The site on this HNH endonuclease from a Caudoviricetes phage poses an awkward chemical problem: its leucines sit among arginines, lysines and glutamates, so a binder has to cover greasy surface without stranding charges away from water. The binder here is a 67-residue minibinder. All structures and binding effects are computed, not measured, and reflect how a structure prediction model judges the interface.

Target: MKKCDNCNKPFRINNIGSGGQNRMYCYECYPEGLSKRERSDLRYQLLREKANKAKMEIGCKLCGYNKTGYALDWHHHNDDKNYEPSNLLKRSWKAYQKEIAKCVLLCSNCHREVHYGVTEL

Starting binder: QKAPASFSLAYLELLIRAYKKSKNPYERAFIAKIMEDEIEENPDDEDFVPVKEEVKKILKEAKKKKQ

### Round 1: Q1M and Y26G

Binder Gln1 touches target Ile58 and Lys61 and hydrogen-bonds to the Gly59 backbone. Tyr26, in binder helix 2, lies against target Arg23 to Tyr25, Tyr30, Glu32 and Gly33. Once Q1M and Y26G are made, the binder is predicted to grip more loosely than the starting design. No reliable pose emerges, and the two effects can't be separated.

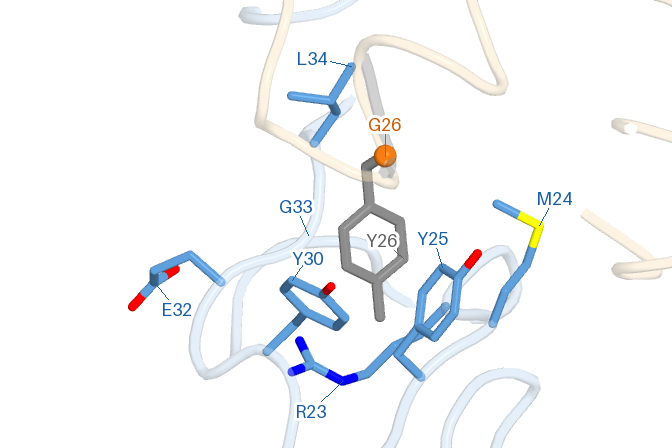
Y26G overlaid on the earlier pose, with the old side chain gray, the new residue orange and target residues, including Met24, Tyr25 and Tyr30, blue. Here and below, any dashes link polar atoms that lie close in one sampled model; the description keeps to bonds found in a majority of the models.

### Round 2: E41R

Glu41, in binder helix 2, forms a salt bridge with target Lys94. When E41R is introduced, predicted binding is greatly weakened. The pose is uncertain, but the reversal probably turns attraction into repulsion.

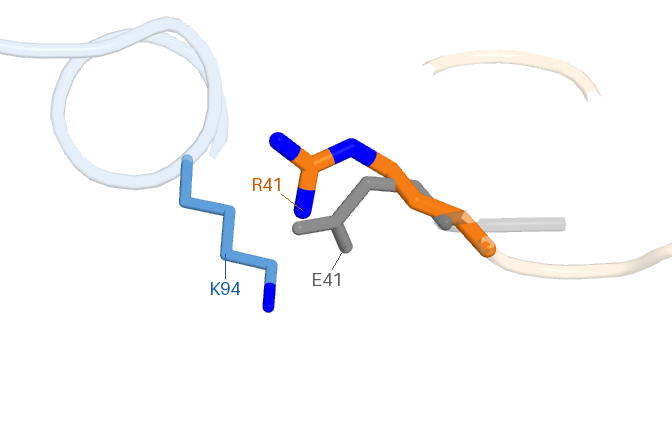
E41R overlaid on the earlier pose, beside target Lys94.

### Round 3: F30Q

Phe30, also in binder helix 2, nestles against target Arg39, Leu42 and Arg43. Under F30Q, computed affinity moves sharply downward. No dependable pose results; a polar amide likely suits the leucine and the arginines' hydrocarbon stems poorly.

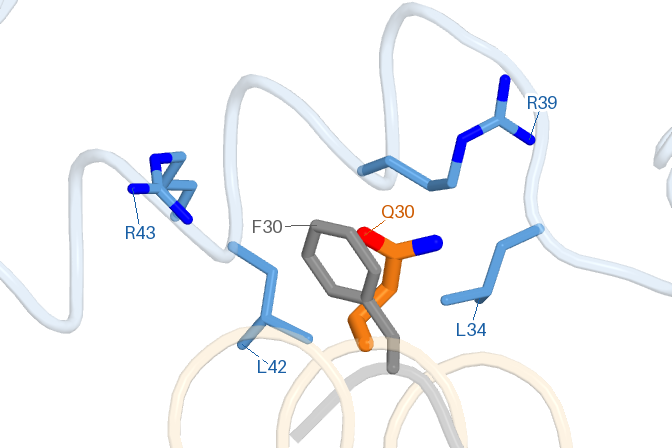
F30Q overlaid on the earlier pose, near target Arg39, Leu42 and Arg43.

### Round 4: F30L

Leucine replaces the same ring while staying hydrophobic. For this binder, F30L is predicted to hinder binding severely. Placement is again uncertain, suggesting that the ring's size or flat face matters beyond greasiness.

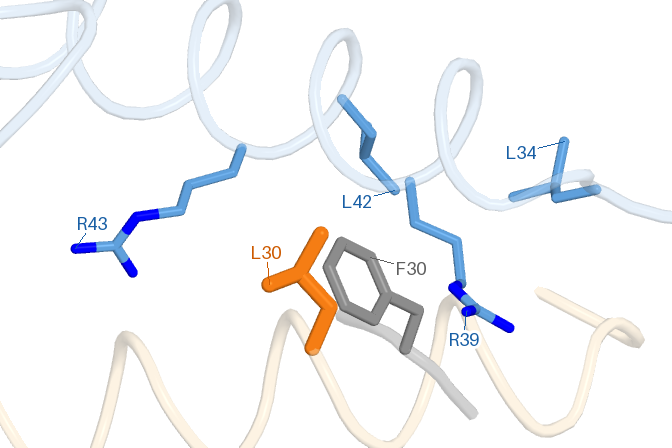
F30L with target Leu34, Arg39, Leu42 and Arg43.

### Round 5: I34D

Binder Ile34, one turn along, only grazes target Arg43 and Leu46. Modelled binding by the I34D variant trails far behind that of the best design so far. There is no trustworthy pose, though a carboxylate beside that leucine may be costly to strip of water.

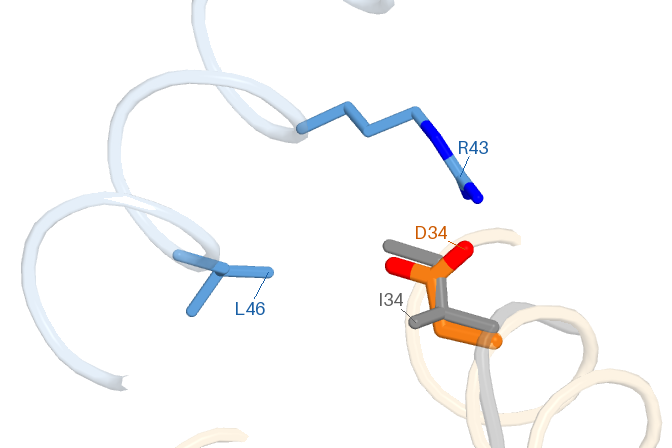
I34D overlaid on the earlier pose, near target Arg43 and Leu46.

### Round 6: Y11E

Tyr11, in binder helix 1, rests on target Leu46 and Lys50. Once Y11E is made, the binder is expected to grip far more loosely. It can't be placed reliably; any attraction to the lysine apparently fails to replace the ring's packing.

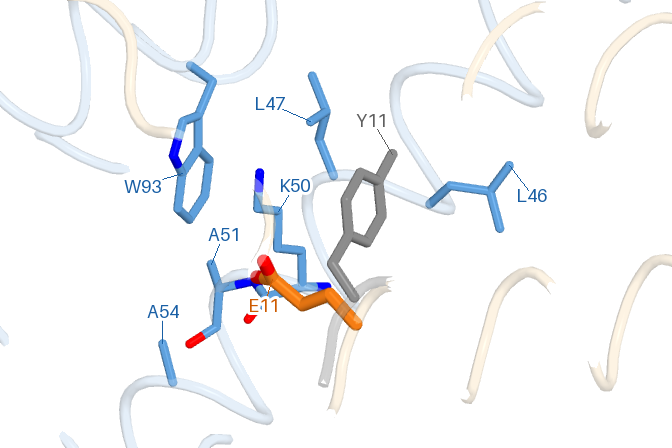
Y11E overlaid on the earlier pose, near target Leu46 and Lys50.

### Round 7: Y11K

The same tyrosine now gives way to a positive charge. When Y11K is introduced, predicted binding is greatly weakened. The pose is unresolved. With both charges failing, the lost ring is the likelier cause.

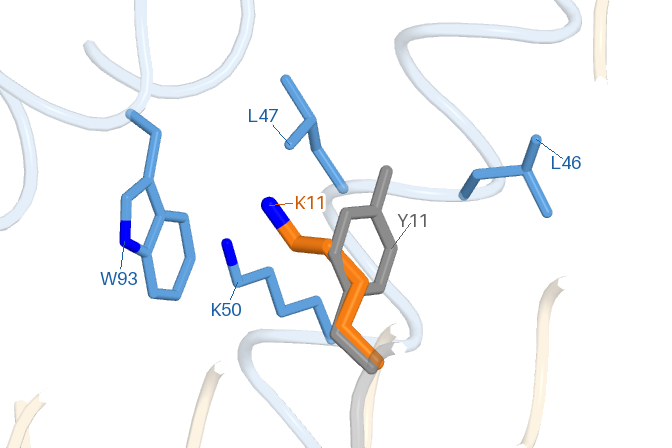
Y11K overlaid on the earlier pose, near target Leu46, Lys50 and Trp93.

### Round 8: L14F

Leu14, in binder helix 1, contacts target Glu49 and Lys53. Under L14F, computed affinity moves upward, and the mutation is kept. Phe14 meets target Leu46 and Glu49. Binder Ile34 now also presses on target Leu46, and binder Tyr11 hydrogen-bonds to that leucine's backbone. The larger ring plausibly completes a hydrophobic cluster around it.

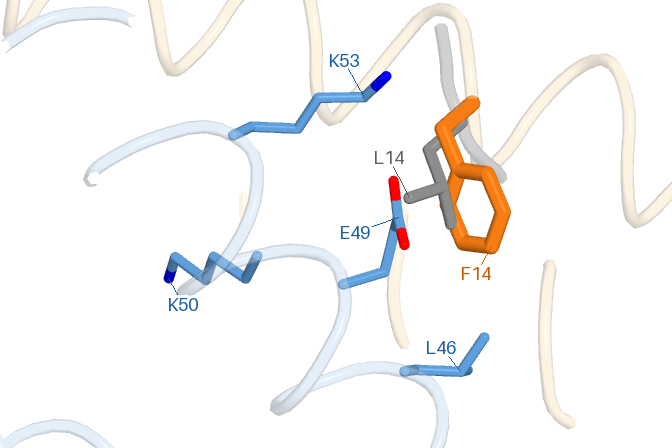
L14F with target Leu46, Glu49, Lys50 and Lys53.

### Round 9: Y11S

Binder Tyr11 now combines that hydrogen bond with packing against target Leu46 and Lys50. For this binder, Y11S is predicted to hinder binding severely. No firm pose emerges. Serine keeps a hydroxyl but is probably too short for either job.

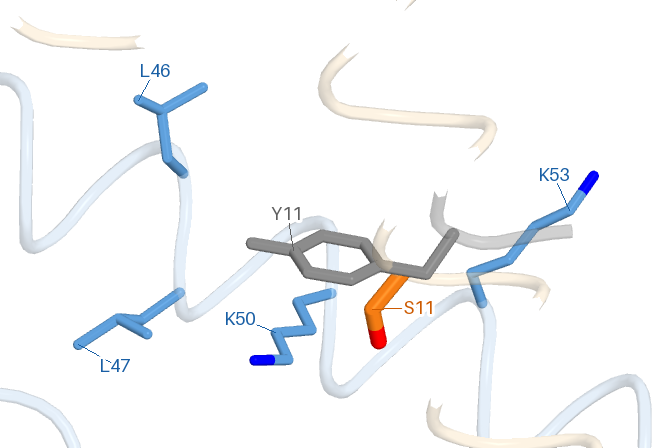
Y11S with target Leu46, Leu47, Lys50 and Lys53.

### Round 10: F30Q

In the L14F background, binder Phe30 still contacts target Arg39, Leu42 and Arg43. Modelled binding by the F30Q variant falls far short of the best design so far. The pose is again unreliable, so the gain in helix 1 apparently can't cover this loss.

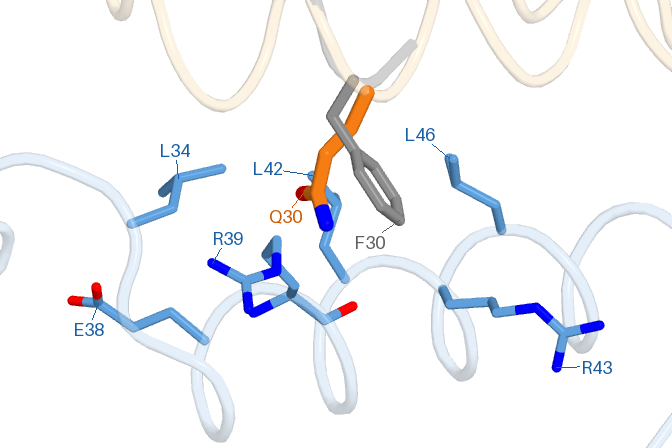
F30Q overlaid on the earlier pose, near target Arg39, Leu42 and Leu46.

### Round 11: N24L

Asn24, in the loop before binder helix 2, touches target Tyr30. Once N24L is made, the binder is expected to hold on far more loosely. Leu24 touches the same tyrosine, so the contacts don't explain the drop. Asparagine often caps a helix, which may matter here.

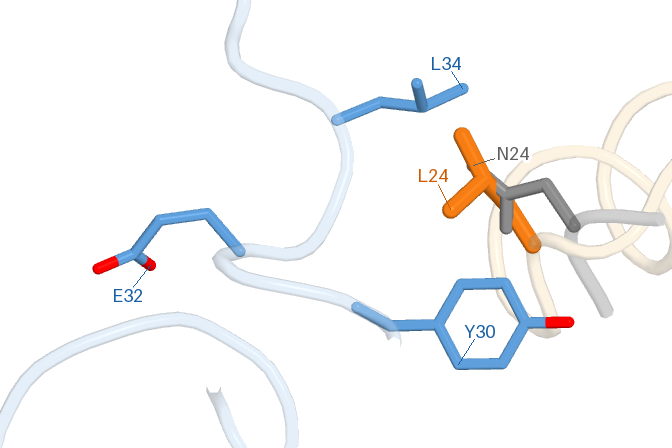
N24L with target Tyr30, Glu32 and Leu34.

### Round 12: F7Y and E27F

Phe7, in binder helix 1, lies on target Lys50, Lys53 and Ala54, while Glu27, in binder helix 2, brushes target Leu34 and Leu42. When F7Y and E27F are introduced, predicted binding is weakened. Tyr7 meets target Ala54 and Glu57, and Phe27 meets target Leu42. Target Leu46 gains binder Ile31 but loses binder Phe14. That trade may be the cost, though neither mutation is isolated.

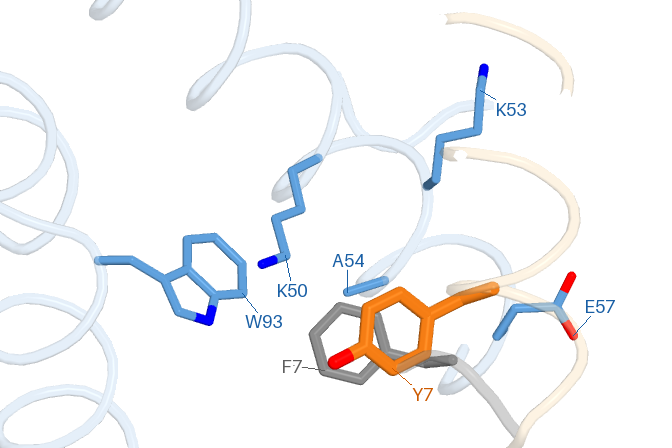
F7Y with target Lys50, Lys53, Ala54 and Glu57.

### Round 13: Y26G

Binder Tyr26 now contacts target Tyr25, Gly33 and Leu34 and hydrogen-bonds to the Met24 backbone. Under Y26G, computed affinity moves upward, and the mutation is kept alongside L14F.

Gly26 only skims the target loop from Pro31 to Leu34, but the binder repositions. Its Glu27, Ala29 and Lys33 settle against target Leu42, Pro31 and Cys29 respectively, while its Pro25 leaves target Tyr30. Removing the bulky ring may let helix 2 seat better. Round 1 included Q1M and lacked L14F, and either could explain the different outcome.

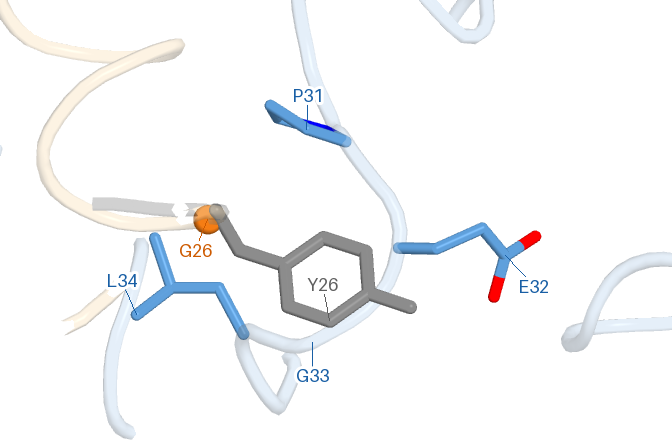
Y26G near target Pro31 to Leu34, with the old binder overlaid on the new pose.

### Round 14: F7W and A10E

In binder helix 1, Phe7 touches target Lys50, Lys53, Ala54 and Glu57, and binder Ala10 touches target Lys53. For this binder, F7W with A10E is predicted to hinder binding severely. No credible pose results. Both side chains grow, so either could crowd the target helix.

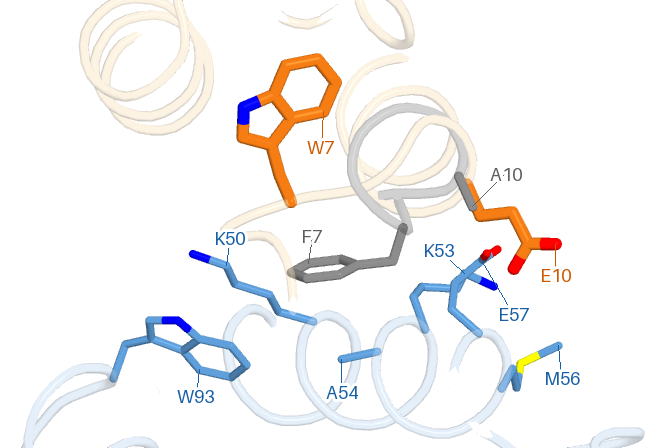
F7W and A10E overlaid on the earlier pose, near target Lys53, Ala54 and Glu57.

### Round 15: F30V

Binder Phe30 now reaches target Pro31 and Leu34 as well as Arg39, Leu42 and Arg43. Modelled binding by the F30V variant trails the best design so far by a wide margin. Val30 keeps only target Arg39 and Leu42, and the binder shifts, pulling its Phe7 and Ala10 off target Lys53. Valine seems too small to fill the space.

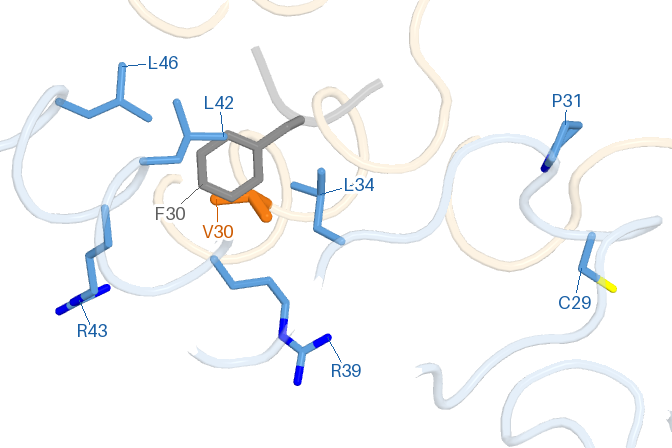
F30V with target Pro31, Leu34, Arg39, Leu42 and Arg43.

### Round 16: A29R and I34V

In binder helix 2, Ala29 and Ile34 contact target Pro31 and Leu46 respectively. Once A29R and I34V are made, the binder is predicted to grip more tightly, and both are kept. Both contacts persist, and Arg29 adds a hydrogen bond to the backbone of target Glu32. Binder Glu38 gains packing against target Lys50, while binder Lys33 leaves target Cys29. Arginine's long reach to the backbone is a plausible cause, but the valine may contribute too.

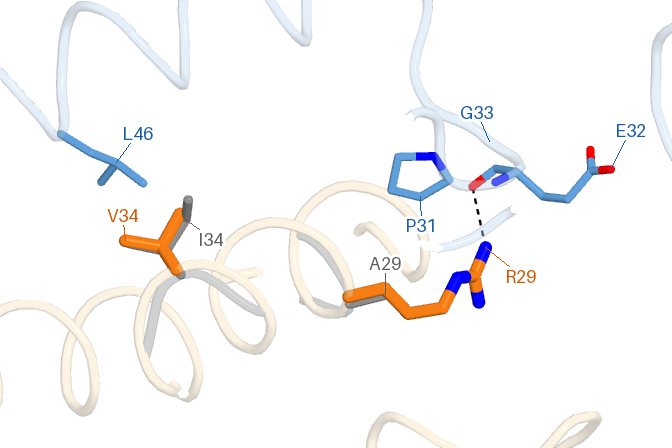
A29R and I34V with target Pro31, Glu32, Gly33 and Leu46.

### Round 17: E27D

Binder Glu27 leans on target Leu42. When E27D is introduced, predicted binding is greatly weakened. Asp27 touches target Leu34 instead, the pose moves, and binder Arg29 loses its hydrogen bond to target Glu32. Charge is unchanged, so the shorter reach is probably responsible.

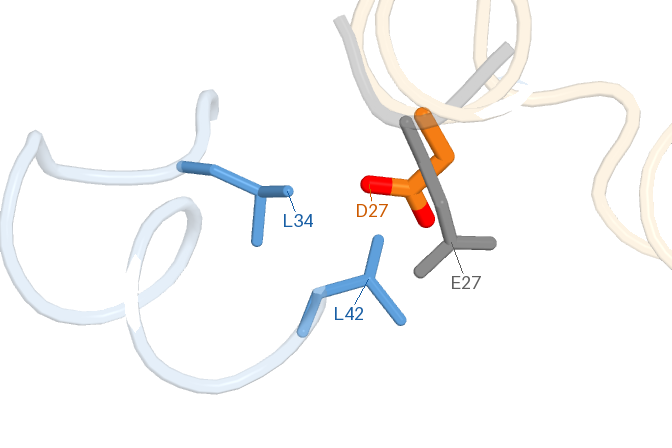
E27D near target Leu34 and Leu42, with the old binder overlaid on the new pose.

### Round 18: A3V

Ala3, in the binder's N-terminal loop, scarcely reaches target Ile58. Under A3V, computed affinity hardly moves, and the mutation is not kept. Val3 meets target Ala54, and binder Gln1 gains contacts with target Trp74, Ile100 and Ala101, but binder Glu38 loses its packing against target Lys50. These changes may cancel, or a flexible tail may add little.

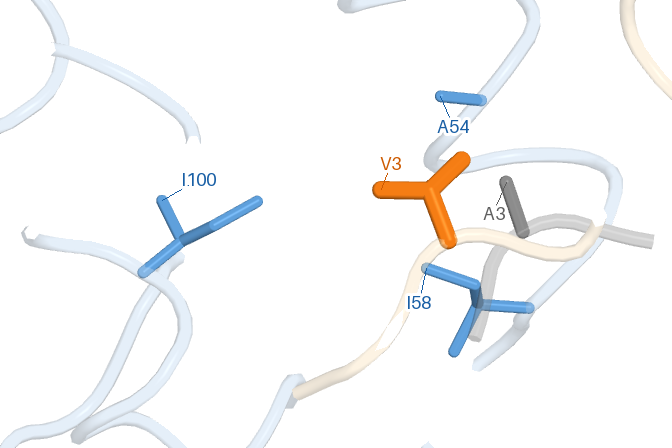
A3V with target Ala54, Ile58 and Ile100.

### Round 19: L15F

Leu15, in binder helix 1, sits against target Leu46. For this binder, L15F is predicted to hinder binding severely. Phe15 keeps that contact, but the binder shifts: its Tyr11 loses the backbone hydrogen bond and its contact with target Glu49, and its Ala10 leaves target Lys53. Despite new contacts with target Trp93 and Glu57, the extra bulk probably pries helix 1 out of position.

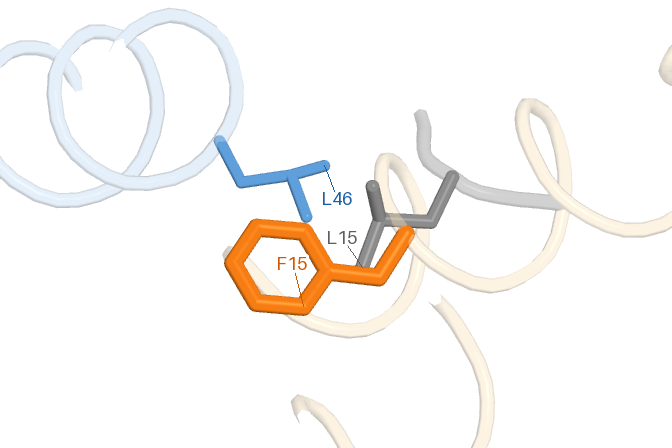
L15F with target Leu46.

### What this target wants

The best design overall carries L14F, Y26G, A29R and I34V. It is predicted to bind far better than the start, with a confidently modelled interface.

Final binder: QKAPASFSLAYLEFLIRAYKKSKNPGERRFIAKVMEDEIEENPDDEDFVPVKEEVKKILKEAKKKKQ

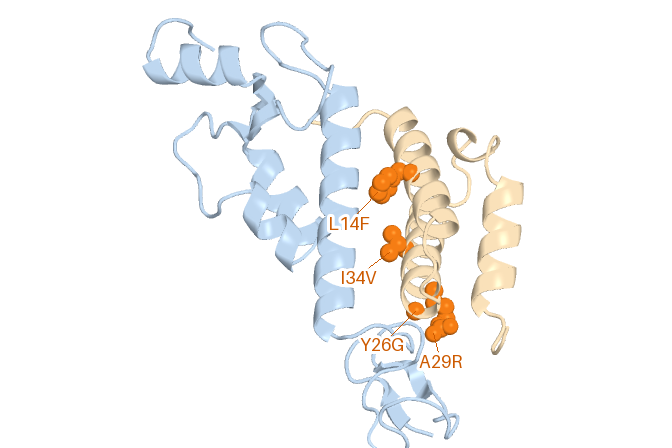
The final complex, with the target pale blue, the binder pale orange and side chains that differ from the start as orange spheres.

The predictions favor a hydrophobic cluster around target Leu46, built from binder Tyr11, Phe14, Leu15, Phe30 and Val34. Tyr11 supplies a ring and a hydrogen bond to the target backbone, while Phe30 spans the target's loop and helix. Every replacement tried at either position is computed to cost heavily. Size preferences are local: phenylalanine is favored at binder position 14, but leucine at 15.

Around this core, the predictions favor binder Gly26 in the Phe14 background, Asn24 in the loop, glutamate's length at 27, and Arg29 together with Val34. They also favor keeping binder Phe7 and Ala10, although these are only changed in double mutants. Binder Glu38 ends up salt-bridged to target Lys50.

The modelled results argue against charge at binder position 11, aspartate at 34, anything smaller than the ring at 30, and charge reversal at 41. Extra contacts at the N-terminal tail bring no clear predicted gain, so seating the two helices appears to matter more.